The target was a cupin 2 conserved barrel domain-containing protein from Actinomycetes, with this sequence: MSGAPDPRRSRAEAPGHAEPWDELGTELVLDEERVKCWIETVPPGERRPAHTHRHPWVTIVLSGAFCESLTEHGELIKKASLETGRVIFNRGDDLPMRHYVRNISDRTLTMVAIELRDGKD

The starting design was a 70-residue minibinder: MSLDEEEFEEKVRALRELFESFDSESEEDREELKRLLREIYRAYRRRYGGEVSGEEFVKAFLRQLARLAR

Backbone model:
Amino acid sequence: MSGAPDPRRSRAEAPGHAEPWDELGTELVLDEERVKCWIETVPPGERRPAHTHRHPWVTIVLSGAFCESLTEHGELIKKASLETGRVIFNRGDDLPMRHYVRNISDRTLTMVAIELRDGKD
Amino acid sequence: MSLDEEEFEEKVRALRELFESFDSESEEDREELKRLLREIYRAYRRRYGGEVSGEEFVKAFLRQLARLAR
Repeated sequence: MSGAPDPRRSRAEAPGHAEPWDELGTELVLDEERVKCWIETVPPGERRPAHTHRHPWVTIVLSGAFCESLTEHGELIKKASLETGRVIFNRGDDLPMRHYVRNISDRTLTMVAIELRDGKD
Repeated sequence: MSLDEEEFEEKVRALRELFESFDSESEEDREELKRLLREIYRAYRRRYGGEVSGEEFVKAFLRQLARLAR
């Protein structure tokens, strides 16, 4: 019962679909009812695929870099120095939010992303 | 202090120590990061008996992580 498909699925072709819709990072670490957690790694000069935040989330920077956040159309949202040890709590005031990150430094960016799934799916 | 509460704090301390030396190119460090994150969450879950708020978890986790910062 709890695993029944969402009847509003407009993404029925999700299997085999190359676009990462809800993945916030490169490696899924926790996949729990109220918490999902990923590790995100972005090599120097690289970008991550665009993704959509649908829940509040926390970012913890383990290995910092200088980055850009961009819309899926390549428009700059902001530049940020993501310093090692930085913790960012995104309370989700403007969800859904779709963007990607580009690492414009010479260092590998590694972050932990923790998605808080206390509310609506 | 219960064993589960002590375990949670112990694991967050271990994660903080990993943060100080974390090497993004080290598969060993990434595997340890994943292991600690899972153990921290599991220790938290045992402390509260199962279904817990994600926000309450992350608040407890971040509070403990900040207490260990220098």

The site lay mostly on target strands, where Val29, Leu30, Val35, Ile39, Val58, Ile60, Leu62, Val87, Val112, Ile114 and Leu116 formed a hydrophobic surface. Its polar residues included Glu27, Glu32, Ser63, Thr108, Thr110 and Asp118. The binder met it with three helices and their connecting loops. All structures and binding effects described here were computed, and none was measured. Each candidate altered the binder alone and was compared with the running best, initially the starting design.

The first candidate had isoleucine in place of Lys34, phenylalanine in place of Tyr41 and arginine in place of Glu55. Lys34 had formed a salt bridge with target Glu27, Tyr41 had rested on target Leu30, Glu32 and Val35, and the backbone of Glu55 had hydrogen-bonded to target Asp118. Together the changes seemed to diminish predicted affinity sharply. No reliable complex emerged, so the damage could not be traced to one position.

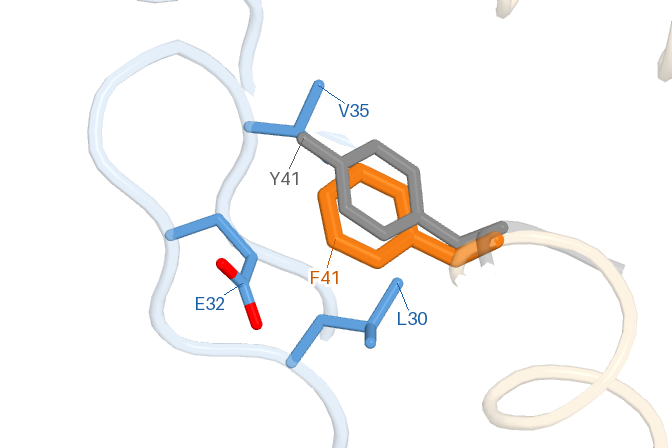
Phenylalanine in place of Tyr41, overlaid on the earlier pose near target Leu30, Glu32 and Val35, with the old side chain gray, the new one orange and target residues blue. Throughout, dashed lines are the polar contacts of just the one model drawn; the discussion ignores those that don't recur across predictions.

The second had lysine in place of Arg38 and glutamine in place of both Val52 and Gly54. Arg38, on helix 2, had hydrogen-bonded to the backbone of target Val29. Val52 had grazed target Arg34, and the Gly54 backbone had bonded to target Asp118. The combination severely impaired modelled binding and left the pose uncertain. Lysine may have lacked arginine's reach, or glutamine may have crowded the glycine's close approach.

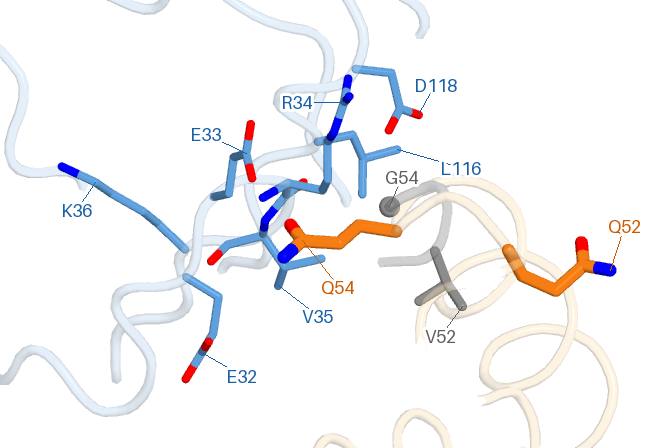
Glutamines in place of Gly54 and Val52, overlaid on the earlier pose near target Arg34, Leu116 and Asp118.

Next came threonine in place of Ser24, lysine in place of Ser53 and phenylalanine in place of Leu62. The loop serines had made hydrogen bonds, Ser24 to target Ser63 and Thr110, and Ser53 to target Asp118. Binder Leu62 had lain against target Ile60 and Val87. Predicted engagement faded markedly, with no dependable placement. Threonine retained a hydroxyl, but its methyl group, or the ring at 62, may have been hard to accommodate.

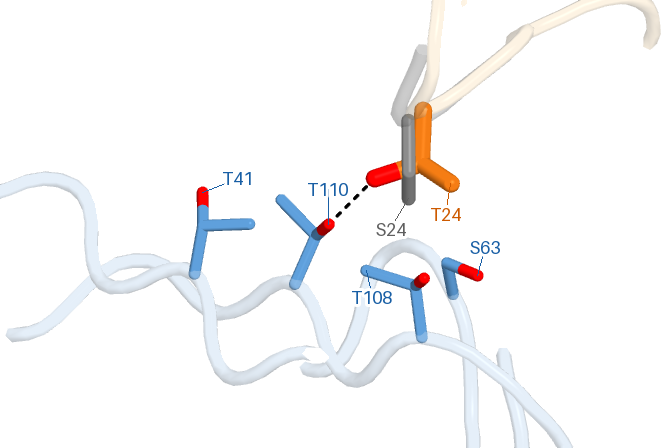
Threonine in place of Ser24, with target Ser63, Thr108 and Thr110.

The fourth candidate had proline in place of Phe19, glutamine in place of Ser24 and tryptophan in place of binder Val58. Phe19 had covered target Ile60 and Leu62, Ser24 had held its hydrogen bonds, and the valine had nestled among target Val58, Ile114 and Leu116. Computed affinity seemed to fall steeply, and no trustworthy pose remained. Proline could have disrupted helix 1, and tryptophan could have overfilled the valine's space.

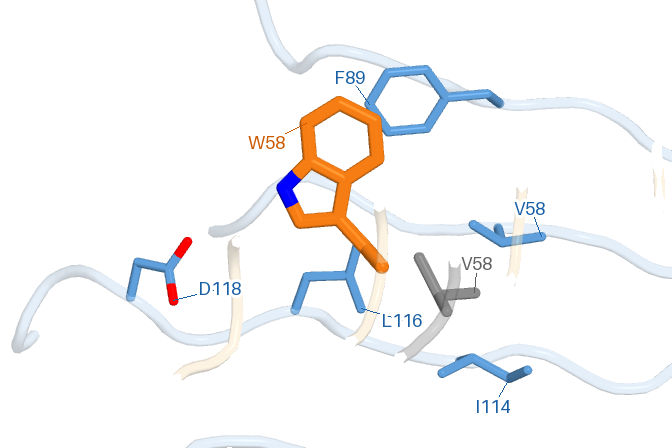
Tryptophan in place of binder Val58, with target Val58, Ile114 and Leu116.

The fifth had leucine in place of Phe22, tyrosine in place of Glu25 and tyrosine in place of binder Leu62. Phe22 had leaned on target Leu62 and Thr110, Glu25 had hydrogen-bonded to target Thr108, and the leucine had met target Ile60 and Val87. These changes greatly impaired predicted binding. The complex was too uncertain to interpret, though reshaping two separate hydrophobic contacts was a plausible cause.

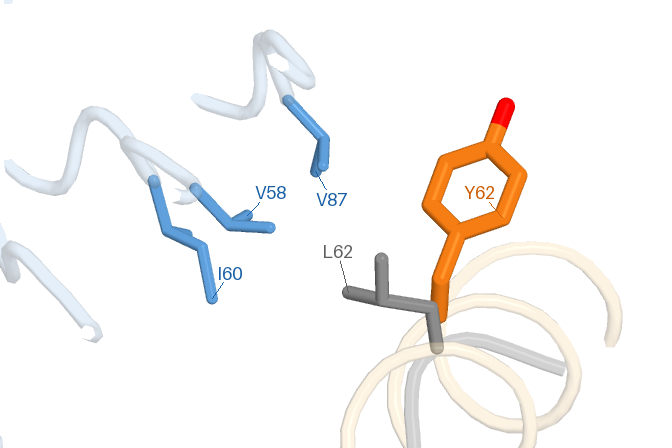
Tyrosine in place of binder Leu62, with target Val58, Ile60 and Val87.

The sixth combined lysine in place of Ser53, arginine in place of Gly54 and tyrosine in place of binder Leu62. The first two had bonded to target Asp118, while the leucine had touched target Ile60 and Val87. The variant's engagement was predicted to fade. Arg54 gained a salt bridge with Asp118 and packed against target Pro56, Phe89 and Leu116, but Lys53 found no stable partner and Tyr62 kept only Val87. Binder Glu55 lost its backbone bond, and Arg45 its salt bridge with target Glu32. The new charge pair apparently did not repay these losses.

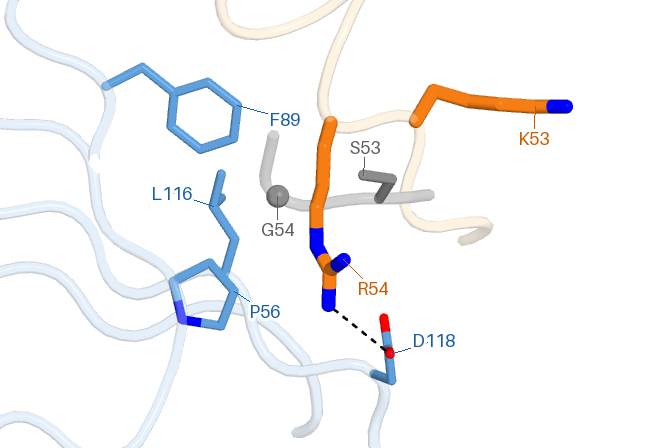
Arginine in place of Gly54 and lysine in place of Ser53, with the old binder overlaid on the new pose near target Pro56, Phe89, Leu116 and Asp118.

On helix 2, the seventh candidate had histidine in place of Arg30, leucine in place of Lys34 and tryptophan in place of Arg38. Arg30 had only brushed the target, whereas Lys34 had paired with target Glu27 and Arg38 with the backbone of target Val29. Predicted affinity seemed to drop greatly, and the binder had no convincing position. Removing both polar interactions together may have loosened the helix.

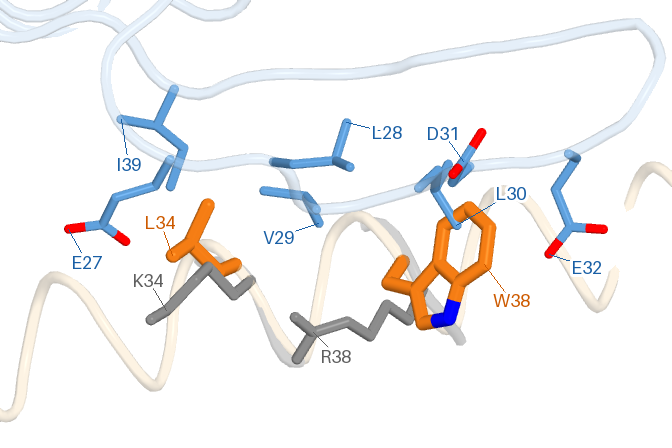
Leucine in place of Lys34 and tryptophan in place of Arg38, overlaid on the earlier pose near target Glu27, Val29 and Leu30.

The eighth had arginine in place of Leu33, alanine in place of binder Val58 and isoleucine in place of binder Leu62. All three had sat on the hydrophobic strands, Leu33 against target Ile39, Leu62 and Val112. Modelled binding was badly impaired. Arg33 no longer reached Val112, Ala58 scarcely met the surface, and Ile62 exchanged target Ile60 for Val58. Binder Phe22 also lost its packing. A charge on a nonpolar patch and a gap beneath helix 3 probably outweighed a new salt bridge from binder Glu51 to target Arg34.

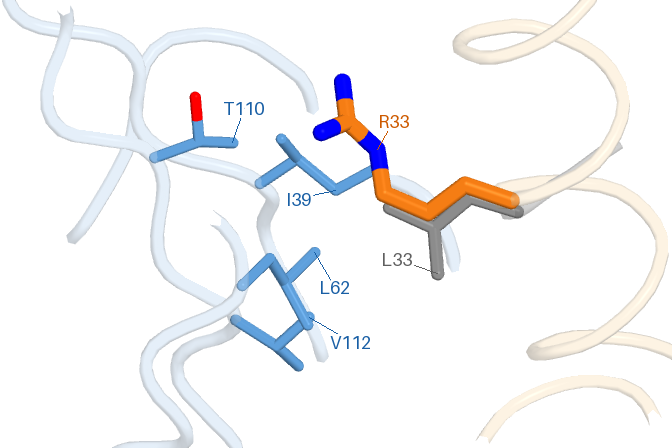
Arginine in place of Leu33, with target Ile39, Leu62 and Val112.

The ninth had arginine in place of Glu9, glutamine in place of Arg16 and methionine in place of Lys59. None of the old residues had kept steady contact with the target. Predicted engagement intensified, and this candidate became the running best, with all three changes carried forward. Met59, on helix 3, now packed against target Phe89, a suitable partner for a flexible nonpolar side chain. That contact was the likeliest explanation, although indirect effects from the two helix 1 changes could not be excluded.

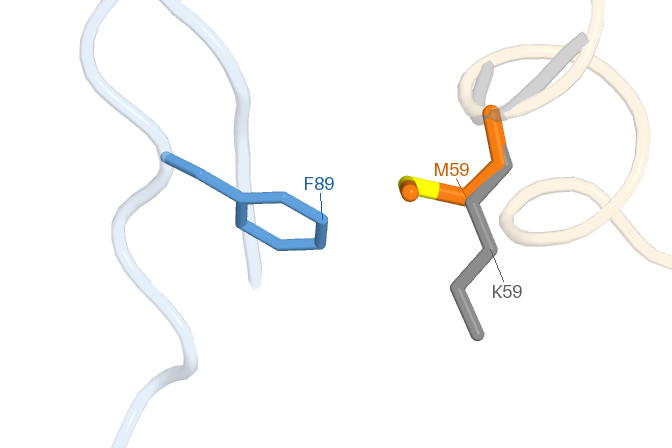
Methionine in place of Lys59, with target Phe89.

The tenth had alanine in place of both Phe22 and Glu55, and arginine in place of Phe61. In the running best, Glu55 had touched target Phe89 and formed a salt bridge with target Arg91, besides its backbone bond. Phe22 had covered target Leu62 and Thr110, and Phe61 target Ile60 and Ile114. Computed affinity seemed to diminish drastically. No credible pose survived, plausibly because two aromatic rings and a charge pair had gone at once.

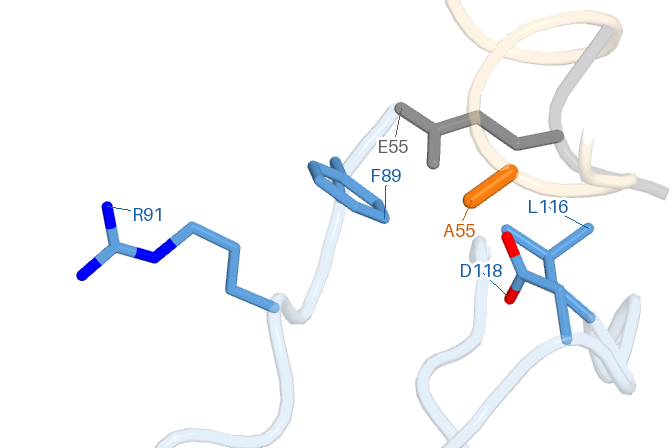
Alanine in place of Glu55, with target Phe89, Arg91 and Asp118.

There followed histidine in place of Arg45, isoleucine in place of Glu51 and leucine in place of Glu55. Arg45 and Glu55 had paired with target Glu32 and Arg91, respectively, while Glu51 had sat near the like charge of target Glu33. The set strongly impaired predicted binding. His45 and Ile51 made no lasting contacts, Leu55 kept only the backbone bond to target Asp118, and binder Met59 left target Phe89. Relieving repulsion apparently counted for less than the lost salt bridges and packing.

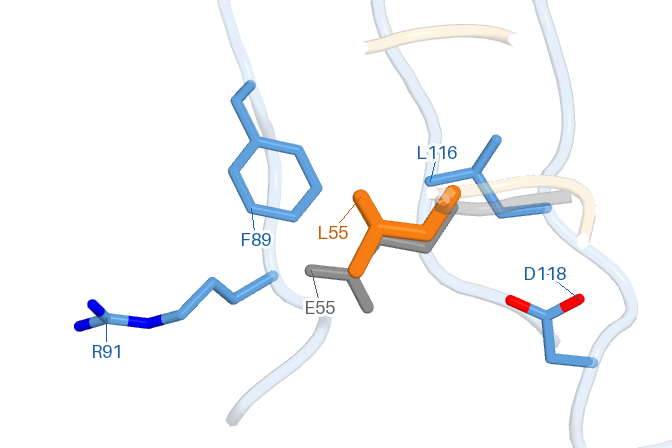
Leucine in place of Glu55, with target Phe89, Arg91 and Asp118.

The twelfth candidate had leucine in place of Ser24, methionine in place of Lys34 and valine in place of Leu37. Ser24 had bonded to target Ser63 and Thr110, Lys34 had paired with target Glu27, and Leu37 had packed against target Val29 and Val112. Modelled engagement faded sharply, without a reliable structure. Leucine could not supply the serine's hydroxyl, and the shorter valine may have left a cavity.

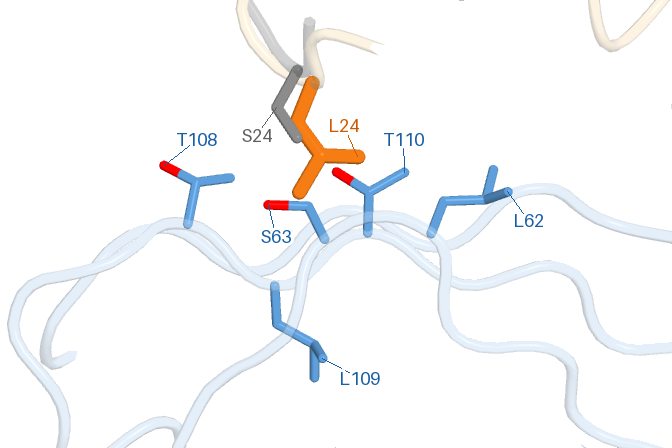
Leucine in place of Ser24, overlaid on the earlier pose near target Ser63, Thr108 and Thr110.

The thirteenth had methionine in place of Arg45, glutamine in place of Glu51 and proline in place of Gly54. The old residues had respectively paired with target Glu32, lain near target Glu33 and bonded through the backbone to target Asp118. Predicted affinity seemed to diminish. Met45 and Gln51 had no steady partners. Pro54 packed against target Arg34, Leu116 and Asp118, but the hydrogen bonds from binder residues 53 to 55 all vanished. Proline has no backbone NH to donate and probably disturbed its neighbours too.

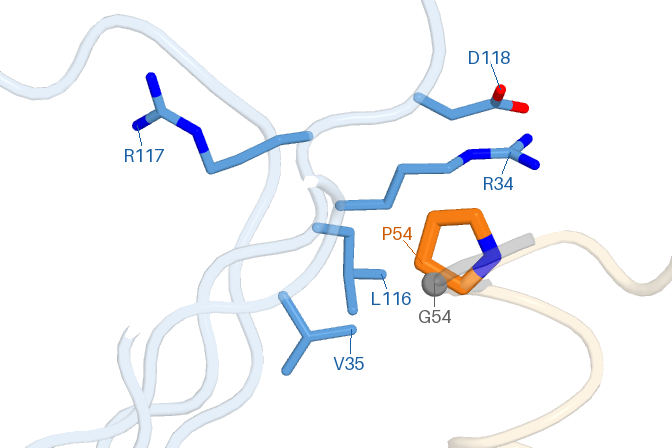
Proline in place of Gly54, with target Arg34, Leu116 and Asp118.

The fourteenth had leucine in place of Ser24, isoleucine in place of Leu33 and glutamine in place of Lys34. These positions had engaged the target's Ser63 and Thr110, its patch around Ile39, and its Glu27, respectively. Computed binding was heavily impaired, and the pose was again unresolved. The recurrence of Leu24 cast suspicion on that change without isolating it.

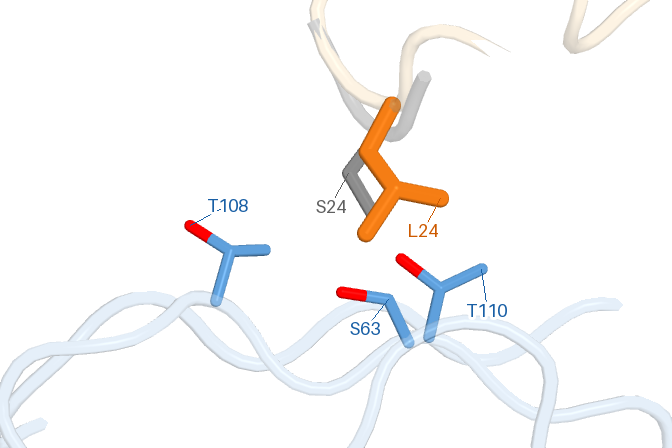
Leucine in place of Ser24, overlaid on the earlier pose beside target Ser63, Thr108 and Thr110.

The fifteenth had isoleucine in place of Phe19, glutamate in place of Gln64 and alanine in place of Leu68. Only Phe19 had steadily touched the target, at Ile60 and Leu62. Predicted engagement intensified, and all three changes passed into the new running best. Ile19 retained only target Leu62, while Glu64 and Ala68 stayed clear of the interface. Binder Arg38 and Val58 also lost some packing, so the contacts did not explain the gain.

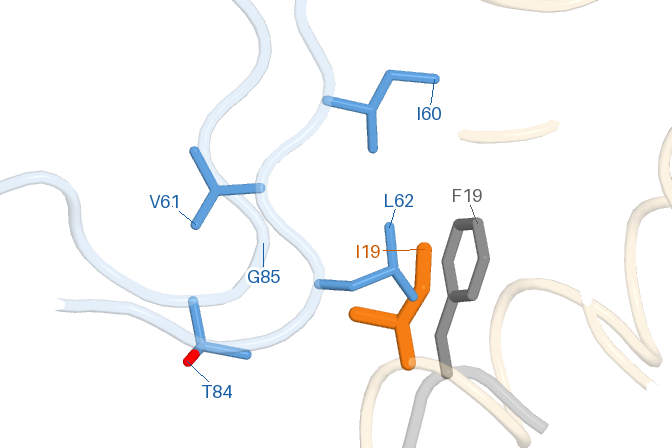
Isoleucine in place of Phe19, with target Ile60 and Leu62.

The sixteenth had valine in place of both Arg30 and Leu33, and lysine in place of Ser53. Arg30 had skimmed target Ile39, Leu33 had met target Ile39, Leu62 and Val112, and Ser53 had bonded to target Asp118. The changes seemed to leave predicted affinity about intact, and were not retained. Val33 still reached Ile39 and Leu62, while Val30 and Lys53 made only glancing contact. Binder Ser24 lost its hydrogen bonds, but Arg38 regained target Leu30. A smaller nonpolar residue apparently sufficed at 33 in this setting.

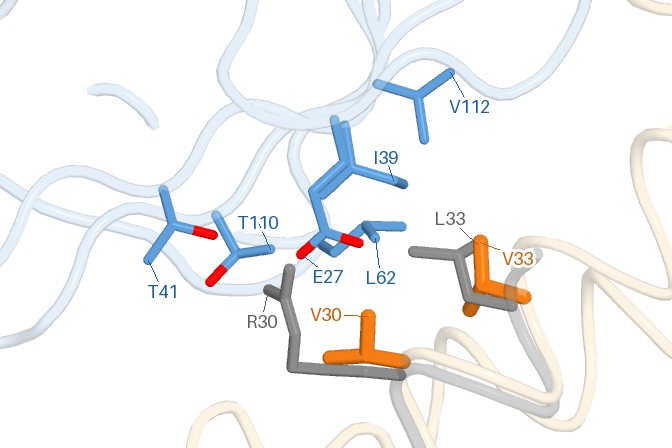
Valines in place of Leu33 and Arg30, with target Glu27, Ile39, Leu62 and Val112.

The seventeenth had valine in place of Lys34, glutamine in place of Arg45 and threonine in place of Val52. The basic residues had paired with target Glu27 and Glu32, and Val52 had grazed target Arg34. Modelled binding hardly moved, and the running best stood. Both salt bridges disappeared, but Val34 still packed against target Val29, and Thr52 gained a backbone hydrogen bond to Arg34. Either that bond compensated, or the bridges had contributed less than the earlier candidates suggested.

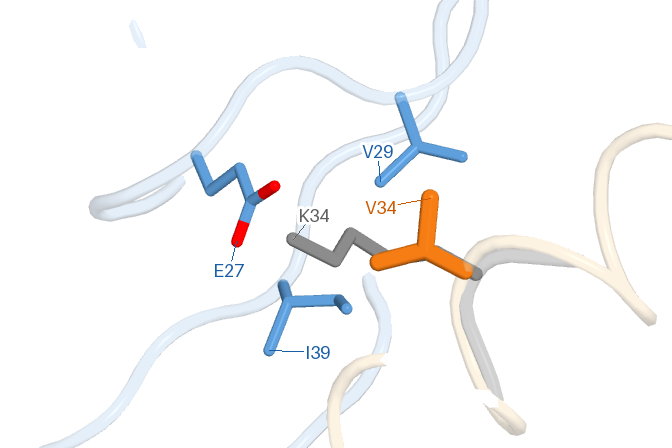
Valine in place of Lys34, with target Glu27, Val29 and Ile39.

The eighteenth had tyrosine in place of Ser24, phenylalanine in place of Arg38 and tryptophan in place of Tyr41. Ser24 had bonded to target Ser63 and Thr110, Arg38 to the backbone of target Val29, and Tyr41 had covered target Leu30, Glu32 and Val35. Predicted engagement faded greatly. Trp41 kept the same partners, but Tyr24 merely rested on target Ser63 and Thr108, and Phe38 only skimmed Leu30. Binder Glu55 also lost its salt bridge with target Arg91. Aromatic bulk appeared a poor substitute for well-placed polar groups.

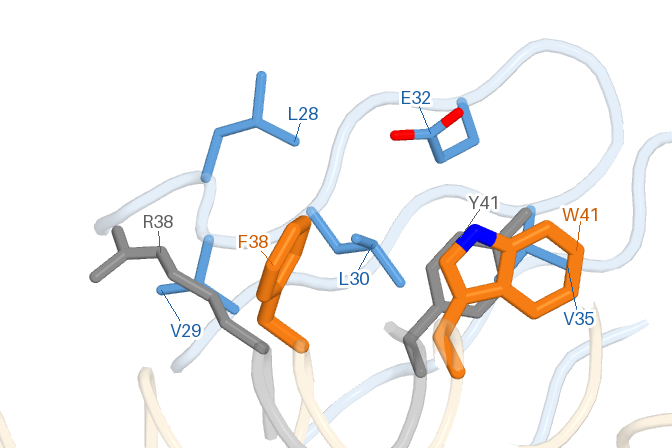
Tryptophan in place of Tyr41 and phenylalanine in place of Arg38, with target Val29, Leu30, Glu32 and Val35.

The best design overall was the fifteenth candidate, which differed from the start by Arg9, Gln16, Ile19, Met59, Glu64 and Ala68: MSLDEEEFREKVRALQELIESFDSESEEDREELKRLLREIYRAYRRRYGGEVSGEEFVMAFLRELARAAR

It had a confidently modelled interface and was predicted to bind better than the starting design.

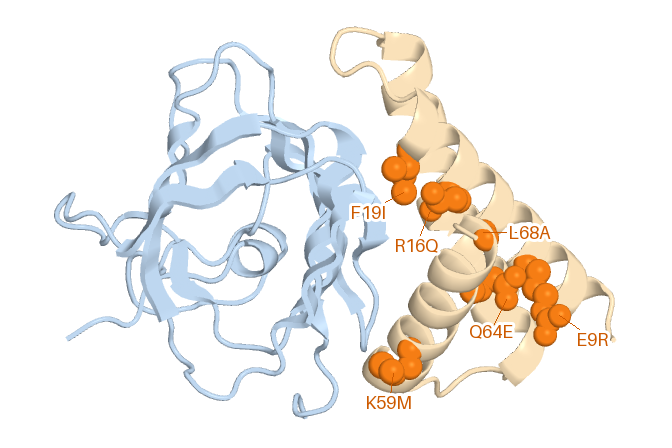
The final complex, with the target pale blue, the binder pale orange and the side chains that differ from the start as orange spheres.

Because changes always came in groups, preferences at single positions remained inferences. The predictions favored a closely fitted nonpolar face on the binder: Phe22 and Leu33 over target Leu62, Leu37 and Tyr41 along the patch around target Val29 and Leu30, and Val58, Phe61 and Leu62 across the strands bearing target Ile60, Val87 and Ile114. Methionine at 59 extended this face to target Phe89, and isoleucine served at 19.

Around that face, the predictions favored a small serine at 24 beside target Ser63 and Thr110, arginine at 38 for the backbone of target Val29, glycine at 54 to present its backbone to target Asp118, and glutamate at 55 for target Arg91. Every candidate that replaced one of these fared worse, whereas Lys34, Arg45 and Ser53 proved replaceable in some combinations. The changes to avoid, on this computed evidence, were charges or large shifts in size within the hydrophobic face, bulk at 24, and proline or long side chains at the start of helix 3.